The target was an ABM domain-containing protein from Cytophagia.

Target sequence: MTFRLNSNIPDDDFSLVNKEVGAFLQKQAGFVSRELGKVNDSTWIDVLRWQSRKHFEEAYAKSADDETVKRMSDMINFDTVLPLSFNVHPISFQ

Starting antibody Fv, numbered sequentially along each chain: VH: QVQLTESGPGLVAPSQSLSITCTVSGFSLTDYEVHWVRQPPGKGLEWLVVILENGNTYYNSALKSRLSISKDNSKSQVFLKMNSLQTDDTAMYYCARGKTMAYWGQGTTLTVSS VL: DIELTQSPATLSVTPGDSVSLSCRASQSSFLLFHWYQQKSHESPRLLIKYVVIRESGIPSRFSGSGSGTDFTLSINSVETEDFGMYFCQQVLDDVATFGGGTKLEIK

Predicted complex (target, then binder):
């Protein structure tokens, strides 16, 4: 998903809270990987990989009550969030 | 502080056109999208249209032929026009900000009556 | 075109009861699903965004759940201030649709 942070949230504060969110994610069944980065000076992108959509949906439901995920969510400007889901199609390179 | 305020004519005759304005403060129209939503008396909410930060527009397909939306970023104003008004266009008209519509105006009433 | 079906149309309850409001979508839109409350003579208020995330200032007795095309708003221990209309909303390709609403009223 892509998003902007709320005003006055430093990049380092957001990065720090997301290290703690990593502990939550590692406990979830079917979690594979996460890449968190910036598209430009103001826009972030968060890419999560799960073994299945059902695994993601179960983790997402649990995240609603996780204290660390709540602290991260409070930093996100949800008026700017654009979620996207896709299935990985492996491509062979020569 | 984020505020949205709708203003319009209040009463119009059938077959005429509606023009209502959403005046915003506390944010820039270059940073957030604005939606129009209406509610007939005693009925539910009907989404009408959105104008995005970049000026792209998306319309309720049932009303698209009668609606247009525009904005003036420098005046902090969003404009809704609706043609060929009928009595069932009588409703409260709201503007709302953002992808989640977390901020709403108080609404302005339009009555279409002869 | 998206269709949202809210059920029931009316819930009559006593304060302190726990309730669930249902919304079924004709299509999936991956997380772009929200719940709103509207009290008499007021503008709508965002309650739950992106299926499960409570808006700031919304009491913890409100929670959202669901996936795919089936979504639920739960109110644990209804309070007198909770009576009013509840609307679900789905967004697909920047086009939003509201459900028909559920009226929560005192028994």
């Amino acid at each position: 998903m892509t998003f902007r942070l709320n005003s006055n949230i430093p990049d380092d504060d957001f990065s720090l809270v997301n290290k703690e969110v990593g502990a939550f994610l590692q406990k979830q069944a079917g979690f594979v990987s996460r890449e968190l980065g910036k598209v430009n000076d103001s826009t972030w992108i968060d890419v999560l990989r799960w073994q299945s959509r059902k695994h993601f949906e179960e983790a997402y439901a649990k995240s609603a009550d996780d204290e660390t995920v709540k602290r991260m969510s409070d930093m996100i400007n949800f008026d700017t969030v654009l979620p996207l889901s896709f299935n990985v199609h492996p491509i062979s390179f020569q | 502080q984020v505020q949205l305020t709708e203003s319009g004519p209040g009463l119009v005759a059938p077959s005429q056109s509606l023009s209502i304005t959403c005046t915003v403060s506390g944010f820039s129209l270059t940073d957030y999208e604005v939606h129009w939503v209406r509610q007939p008396p005693g009925k539910g909410l009907e989404w009408l249209v959105v104008i995005l930060e970049n000026g792209n527009t998306y319309y309720n397909s049932a009303l698209k032929s009668r609606l247009s939306i525009s904005k003036d970023n420098s005046k902090s104003q969003v404009f809704l026009k609706m043609n060929s008004l009928q009595t069932d266009d009588t409703a409260m008209y709201y503007c709302a900000r953002g992808k989640t519509m977390a901020y709403w105006g108080q609404g302005t009433t339009l009555t279409v009556s002869s | 075109d998206i269709e949202l079906t809210q059920s029931p149309a009316t819930l009559s309850v006593t304060p302190g009861d726990s309730v669930s409001l249902s919304c079924r979508a004709s299509q999936s839109s991956f997380l772009l699903f929200h719940w709103y409350q509207q009290k008499s003579h007021e503008s709508p208020r965002l309650l739950i965004k992106y299926v499960v995330i409570r808006e700031s200032g919304i009491p913890s007795r409100f929670s959202g759940s669901g996936s795919g095309t089936d979504f639920t708003l739960s109110i644990n221990s209804v309070e007198t201030e909770d009576f009013g209309m509840y609307f679900c909303q789905q967004v697909l390709d920047d086009v939003a649709t509201f459900g028909g609403g559920t009226k929560l009223e005192i028994k």

All complexes were modeled, and every binding outcome was a prediction from those models rather than a measurement.

## Variant 1: Heavy 97 and 98, light 31 and 52

Heavy R97W and G98V, with light L31F and V52G, were predicted to weaken binding greatly. No reliable complex emerged, and the starting sequence remained the working design. Tryptophan could not reproduce the salt bridge from heavy R97 to target D79, and glycine removed the side chain that had met target Y60 and A64. Light L31 had lain against target F56, Y60 and P83, where a ring may have been too bulky.

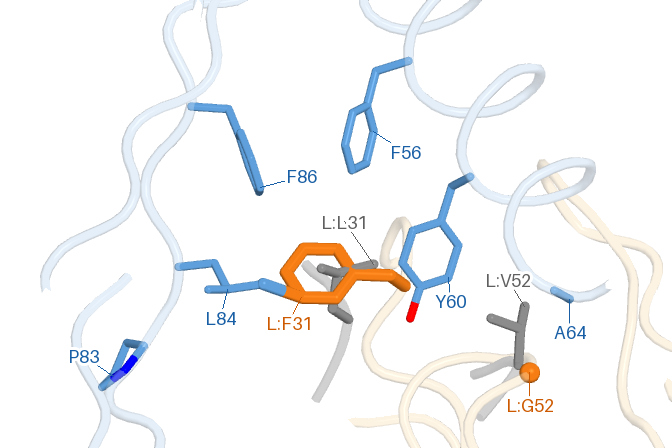
Light L31F and V52G near target F56, Y60, A64 and P83, with old side chains gray, new ones orange and target residues blue. Each close-up shows one of several predicted models, with close polar atoms joined by dashes; the text counts only contacts that most of the models share.

## Variant 2: Heavy 32 and light 50

Computed binding went up with heavy Y32G and light Y50F, and both were carried forward. Light F50 lost the tyrosine's hydrogen bonds to the backbone of target F78 and V81, but kept its own backbone bond to target Y60 and its packing against target F78, V81 and P83. Heavy G32 gave up contact with target N77 and D79, and heavy D31, K99 and T100 also lost interactions. These losses did not explain the gain, although a purely nonpolar ring may have suited the hydrophobic patch around light 50.

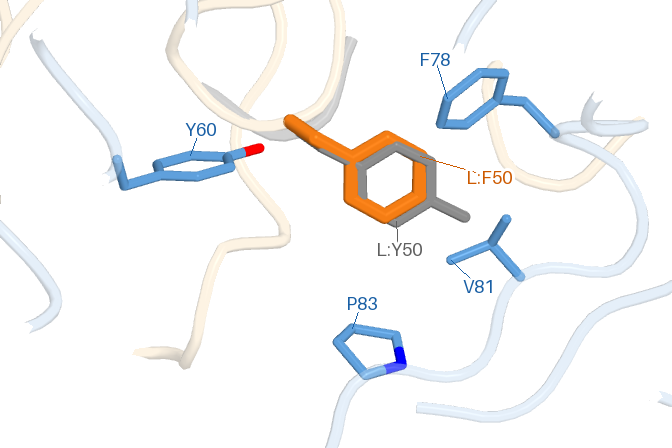
Light Y50F among target Y60, F78, V81 and P83.

## Variant 3: Light 30 and 52

The pair light F30Y and V52Y underperformed badly in silico and was dropped. Light Y30 touched target F56, P83, L84 and S85, as phenylalanine had, while light Y52 kept target Y60 but exchanged A64 for A61. A large ring may have fitted poorly against this helix, or the added hydroxyl at light 30 may have been costly to bury.

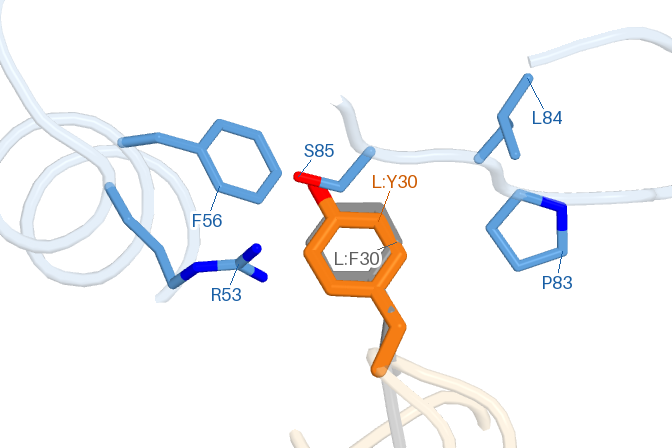
Light F30Y beside target F56, P83, L84 and S85.

## Variant 4: Heavy 97, light 30, 49 and 50

Combining heavy R97H with light F30Y, K49G and F50W sent computed binding sharply down. The variant had no dependable pose and was discarded. Histidine, short and mostly neutral, was probably a poor partner for target D79. Glycine also removed the light K49 side chain from target F78, while tryptophan demanded more room beside that same ring.

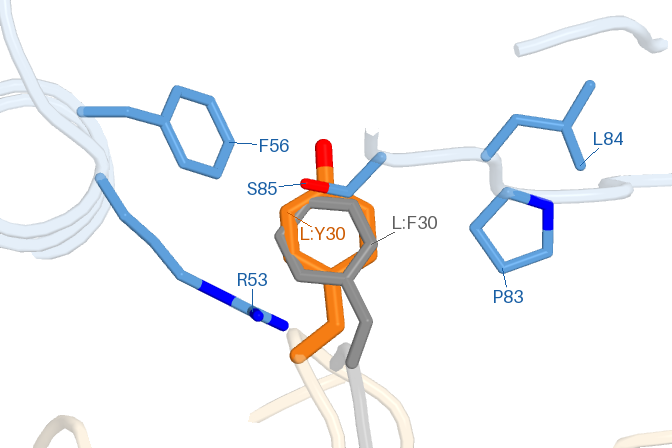
Light F30Y with target R53, F56, P83, L84 and S85.

## Variant 5: Light 49 to 52

A run of substitutions, light K49F, F50V, V51N and V52M, was far inferior by the score and was not kept. The model could not place this binder with confidence. The original stretch had covered target Y60, A64, F78, V81 and P83, and shrinking its central ring while enlarging light 49 and 52 plausibly spoiled the fit.

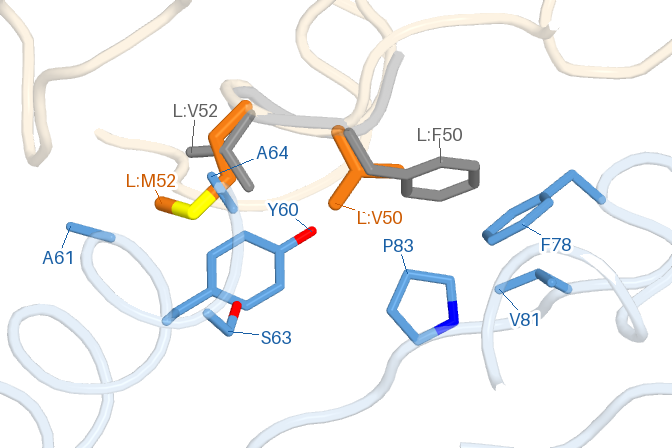
Light F50V and V52M, overlaid on the earlier design's pose, near target Y60, A64, F78, V81 and P83.

## Variant 6: Light 30 and 32

Light F30L and L32I were predicted to weaken binding substantially, leaving the working design unchanged. Leucine at light 30 still met target P83, L84 and S85 but no longer reached F56. Light I32 stayed on target P83, whereas its neighbor L31 lost that contact. The pattern suggested that CDR-L1 needed the reach of a ring at position 30, although the branching of isoleucine could also have disturbed the loop.

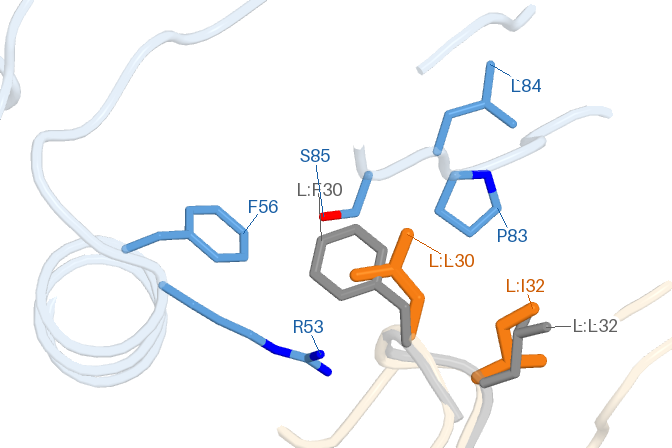
Light F30L and L32I near target F56, P83, L84 and S85.

## Variant 7: Heavy 97, light 32, 49 and 51

Computed binding fell steeply with heavy R97K and light L32V, K49V and V51L, so none was adopted. Heavy K97 preserved the salt bridge to target D79, and light V32 and V49 still met target P83 and F78, respectively. Light L51 turned a marginal contact with target Y60 into real packing, while light S67 lost target E57. These modest changes did not account for so large a decline.

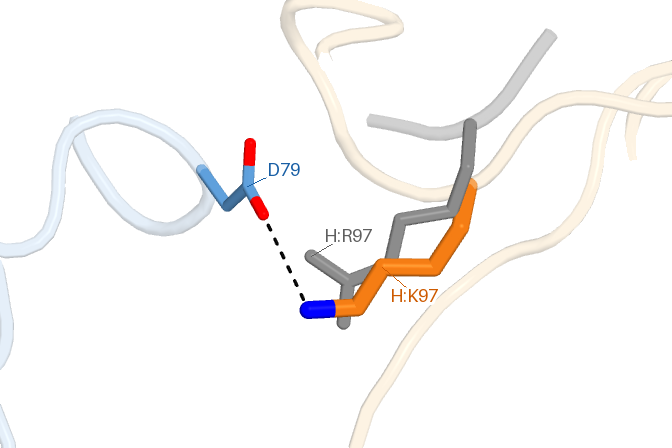
Heavy R97K beside target D79.

## Variant 8: Heavy 98 and light 49

Heavy G98P together with light K49I scored far below the working design, gave no credible complex and was set aside. Heavy G98 had only grazed target D79, but proline may have constrained the loop between heavy R97 and K99, both partners of that aspartate. Isoleucine, for its part, lacked the long, flexible chain that light K49 had laid against target F78.

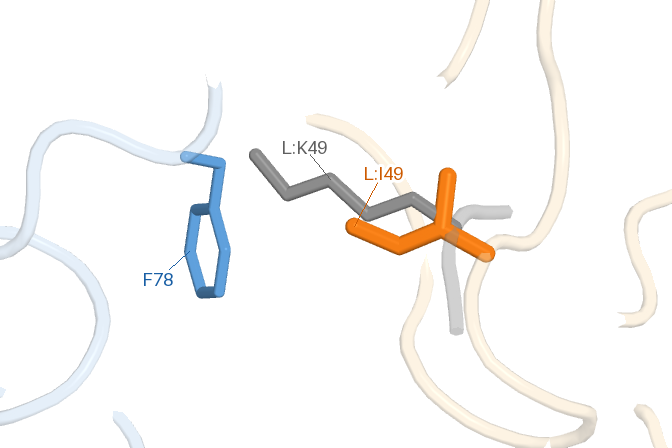
Light K49I beside target F78.

## Variant 9: Light 31, 50, 52 and 53

With light L31F, F50Y, V52A and I53V, predicted binding weakened greatly, and the working design stood. No trustworthy pose was available. The substitutions added bulk near target F56 and P83 while trimming the side chains that had met target A64 and F78, so crowding and lost packing were both possible.

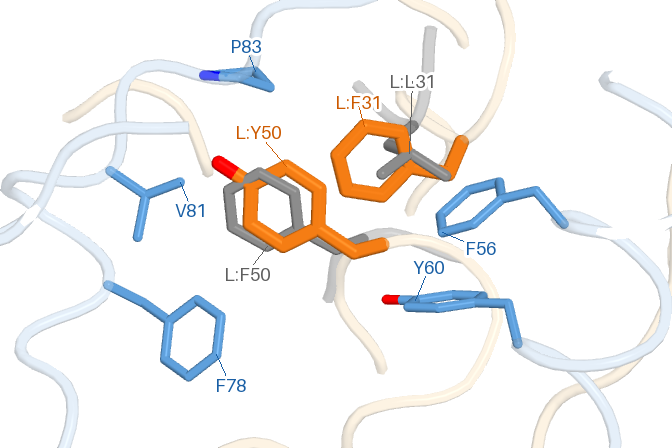
Light F50Y and L31F among target F56, Y60, F78, V81 and P83.

## Variant 10: Light 32 and 50

Light L32E and F50Y underperformed in silico and were not retained. Light Y50 made the same contacts as phenylalanine, without recovering its original hydrogen bonds to the backbone of target F78 and V81. Light E32 still met target P83, but light L31 no longer did. A carboxylate and a hydroxyl had been added to a nonpolar patch, probably with little to repay their loss of water.

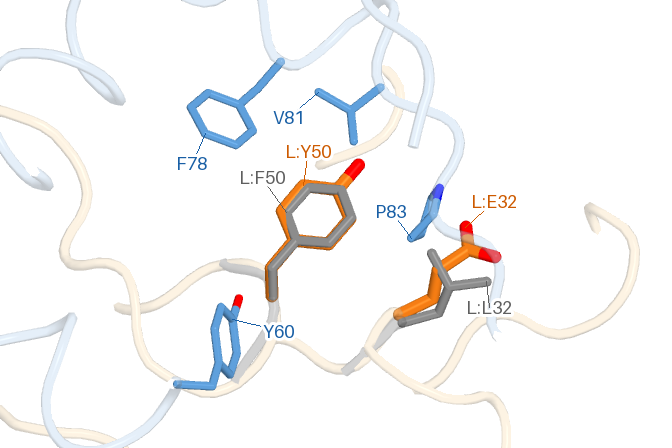
Light F50Y and L32E near target Y60, F78, V81 and P83.

## Variant 11: Heavy 97, light 30, 49 and 53

The set heavy R97Y and light F30T, K49P and I53M was markedly inferior by the score and was abandoned. Its placement on the target was uncertain. It removed the charge that had paired with target D79 and the ring that had spanned target F56 to S85, and it altered light 49 and 53, both neighbors of target F78. Any of these could have contributed.

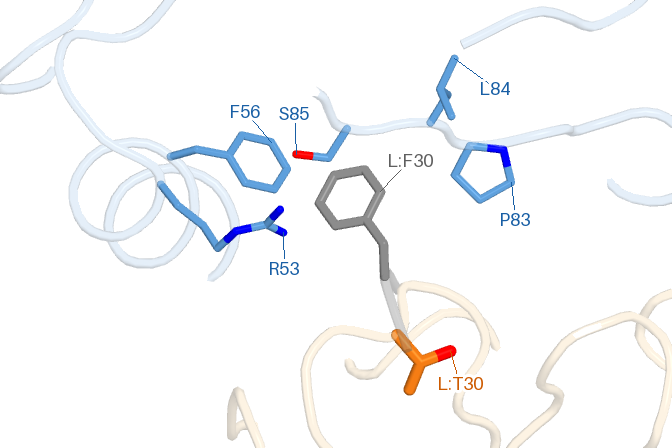
Light F30T, superimposed on the earlier design's pose, near target F56, P83, L84 and S85.

## Variant 12: Heavy 97, light 50, 51 and 54

Heavy R97N with light F50Y, V51G and R54I lowered computed binding severely and was rejected. Again no convincing complex formed. Neutral asparagine could not sustain a salt bridge to target D79. Light V51 and R54 had only brushed the target helix bearing Y60, A64 and D65, so their old contacts explained little.

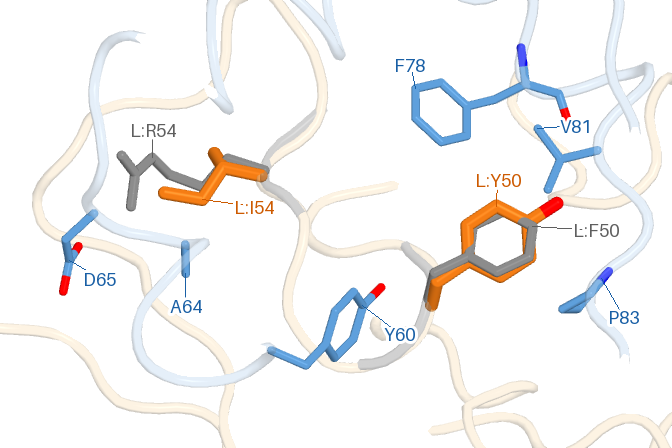
Light F50Y and R54I, placed on the earlier design's pose, with target Y60, A64, D65, F78, V81 and P83.

## Variant 13: Heavy 100 and light 54

Heavy T100P and light R54D were predicted to weaken binding by a wide margin, and the working design was kept. The variant could not be docked reliably, although both original residues had made only glancing contacts. Proline may have distorted CDR-H3 near target F78 and D79, and aspartate may have been repelled by target D65.

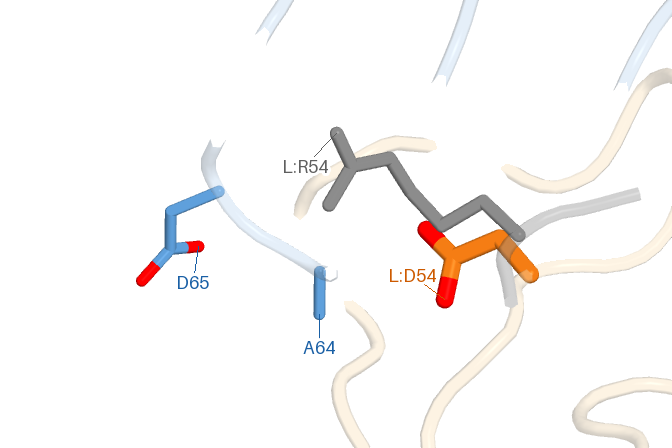
Light R54D near target A64 and D65.

## Variant 14: Heavy 32 and 33, light 32 and 92

Heavy G32Y and E33R, with light L32M and L92D, outperformed the working design in silico and replaced it. The restored heavy Y32 hydrogen-bonded to target N77 and rested against D79, while light M32 maintained contact with target P83. Hydrogen bonds also appeared from heavy K99 to the target V81 backbone, heavy T100 to target D79, and light R54 to the target A64 backbone. Neither heavy R33 nor light D92 touched the target steadily. The richer polar network may have helped, but no single substitution could be credited.

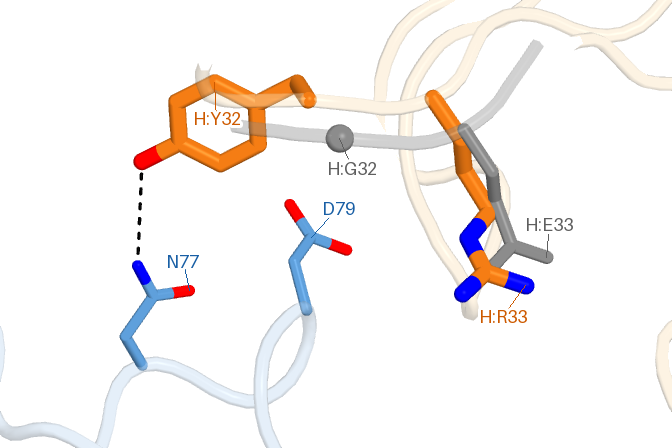
Heavy G32Y and E33R with target N77 and D79.

## Variant 15: Light 33 and 51

Light F33Q and V51L were predicted to strengthen binding, and both entered the working design. Light L51 lay against target Y60, which valine had scarcely reached, while light 33 had no stable target contact before or after. Hydrogen bonds from heavy Y32 to target N77 and heavy T100 to target D79 disappeared, as did packing between light S67 and target E57. Better coverage of target Y60 may have outweighed these losses, though the same leucine had not rescued variant 7.

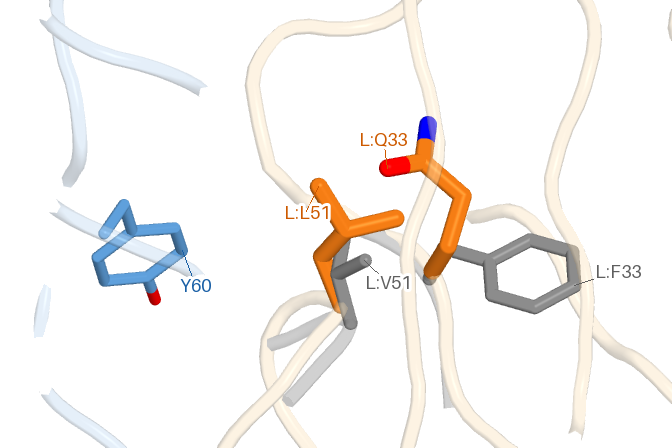
Light V51L and F33Q with target Y60.

## Variant 16: Heavy 32 and light 49

Computed binding went down with heavy Y32N and light K49R, and neither was kept. Heavy N32 lost the tyrosine's packing against target D79, whereas light R49 still met target F78. The missing ring was a possible cause, but variant 2 had improved without it, so the bulkier arginine could equally have been responsible.

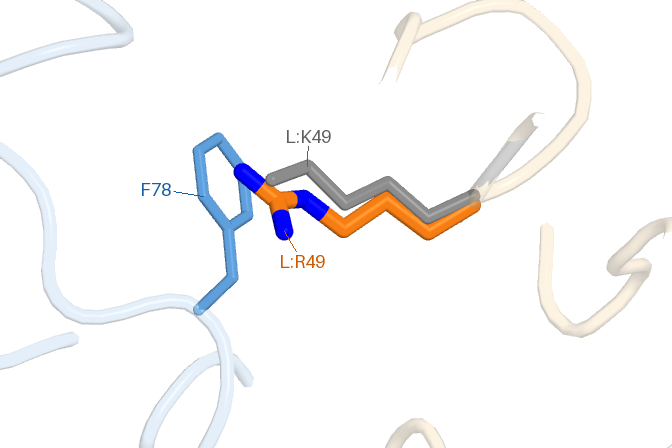
Light K49R beside target F78.

## The resulting design and the target's preferences

Variant 15 was the best design overall, with a confidently modeled interface and far stronger predicted binding than the start. It carried heavy E33R and light L32M, F33Q, Y50F, V51L and L92D.

Final sequence: VH: QVQLTESGPGLVAPSQSLSITCTVSGFSLTDYRVHWVRQPPGKGLEWLVVILENGNTYYNSALKSRLSISKDNSKSQVFLKMNSLQTDDTAMYYCARGKTMAYWGQGTTLTVSS VL: DIELTQSPATLSVTPGDSVSLSCRASQSSFLMQHWYQQKSHESPRLLIKFLVIRESGIPSRFSGSGSGTDFTLSINSVETEDFGMYFCQQVDDDVATFGGGTKLEIK

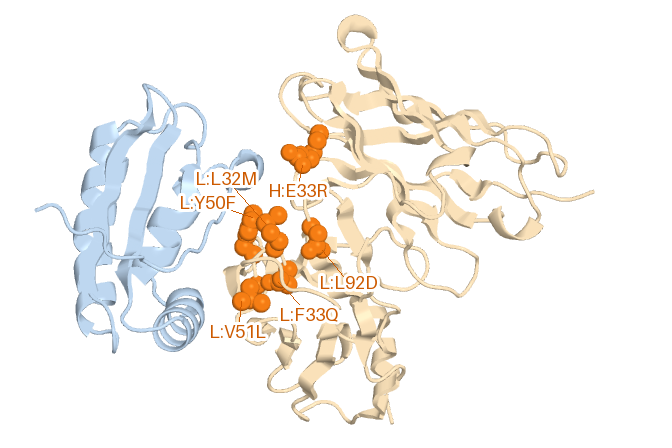
The final complex, with the target pale blue, the binder pale orange and side chains differing from the start as orange spheres.

The predictions favored a largely nonpolar light-chain surface over target F56, Y60, F78, V81 and P83. Phenylalanines at light 30 and 50 covered much of it, supported by aliphatic L31, L51, V52 and I53. An unbranched methionine at light 32 met target P83, and the long chain of light K49 met target F78. Around this patch they favored complementary polar groups. Heavy R97 formed a salt bridge with target D79, flanked by heavy Y32 and K99, while light R54 paired with target D65 and light S67 hydrogen-bonded to target E57.

Every variant that replaced heavy R97 or light F30, L31, K49 or V52 fared worse in silico. So did those with proline in CDR-H3 or an acidic residue at light 32 or 54. Because substitutions always came in combination, these cautions remained inferences, but the predictions favored preserving the nonpolar core and keeping positive charges opposite target D79 and D65.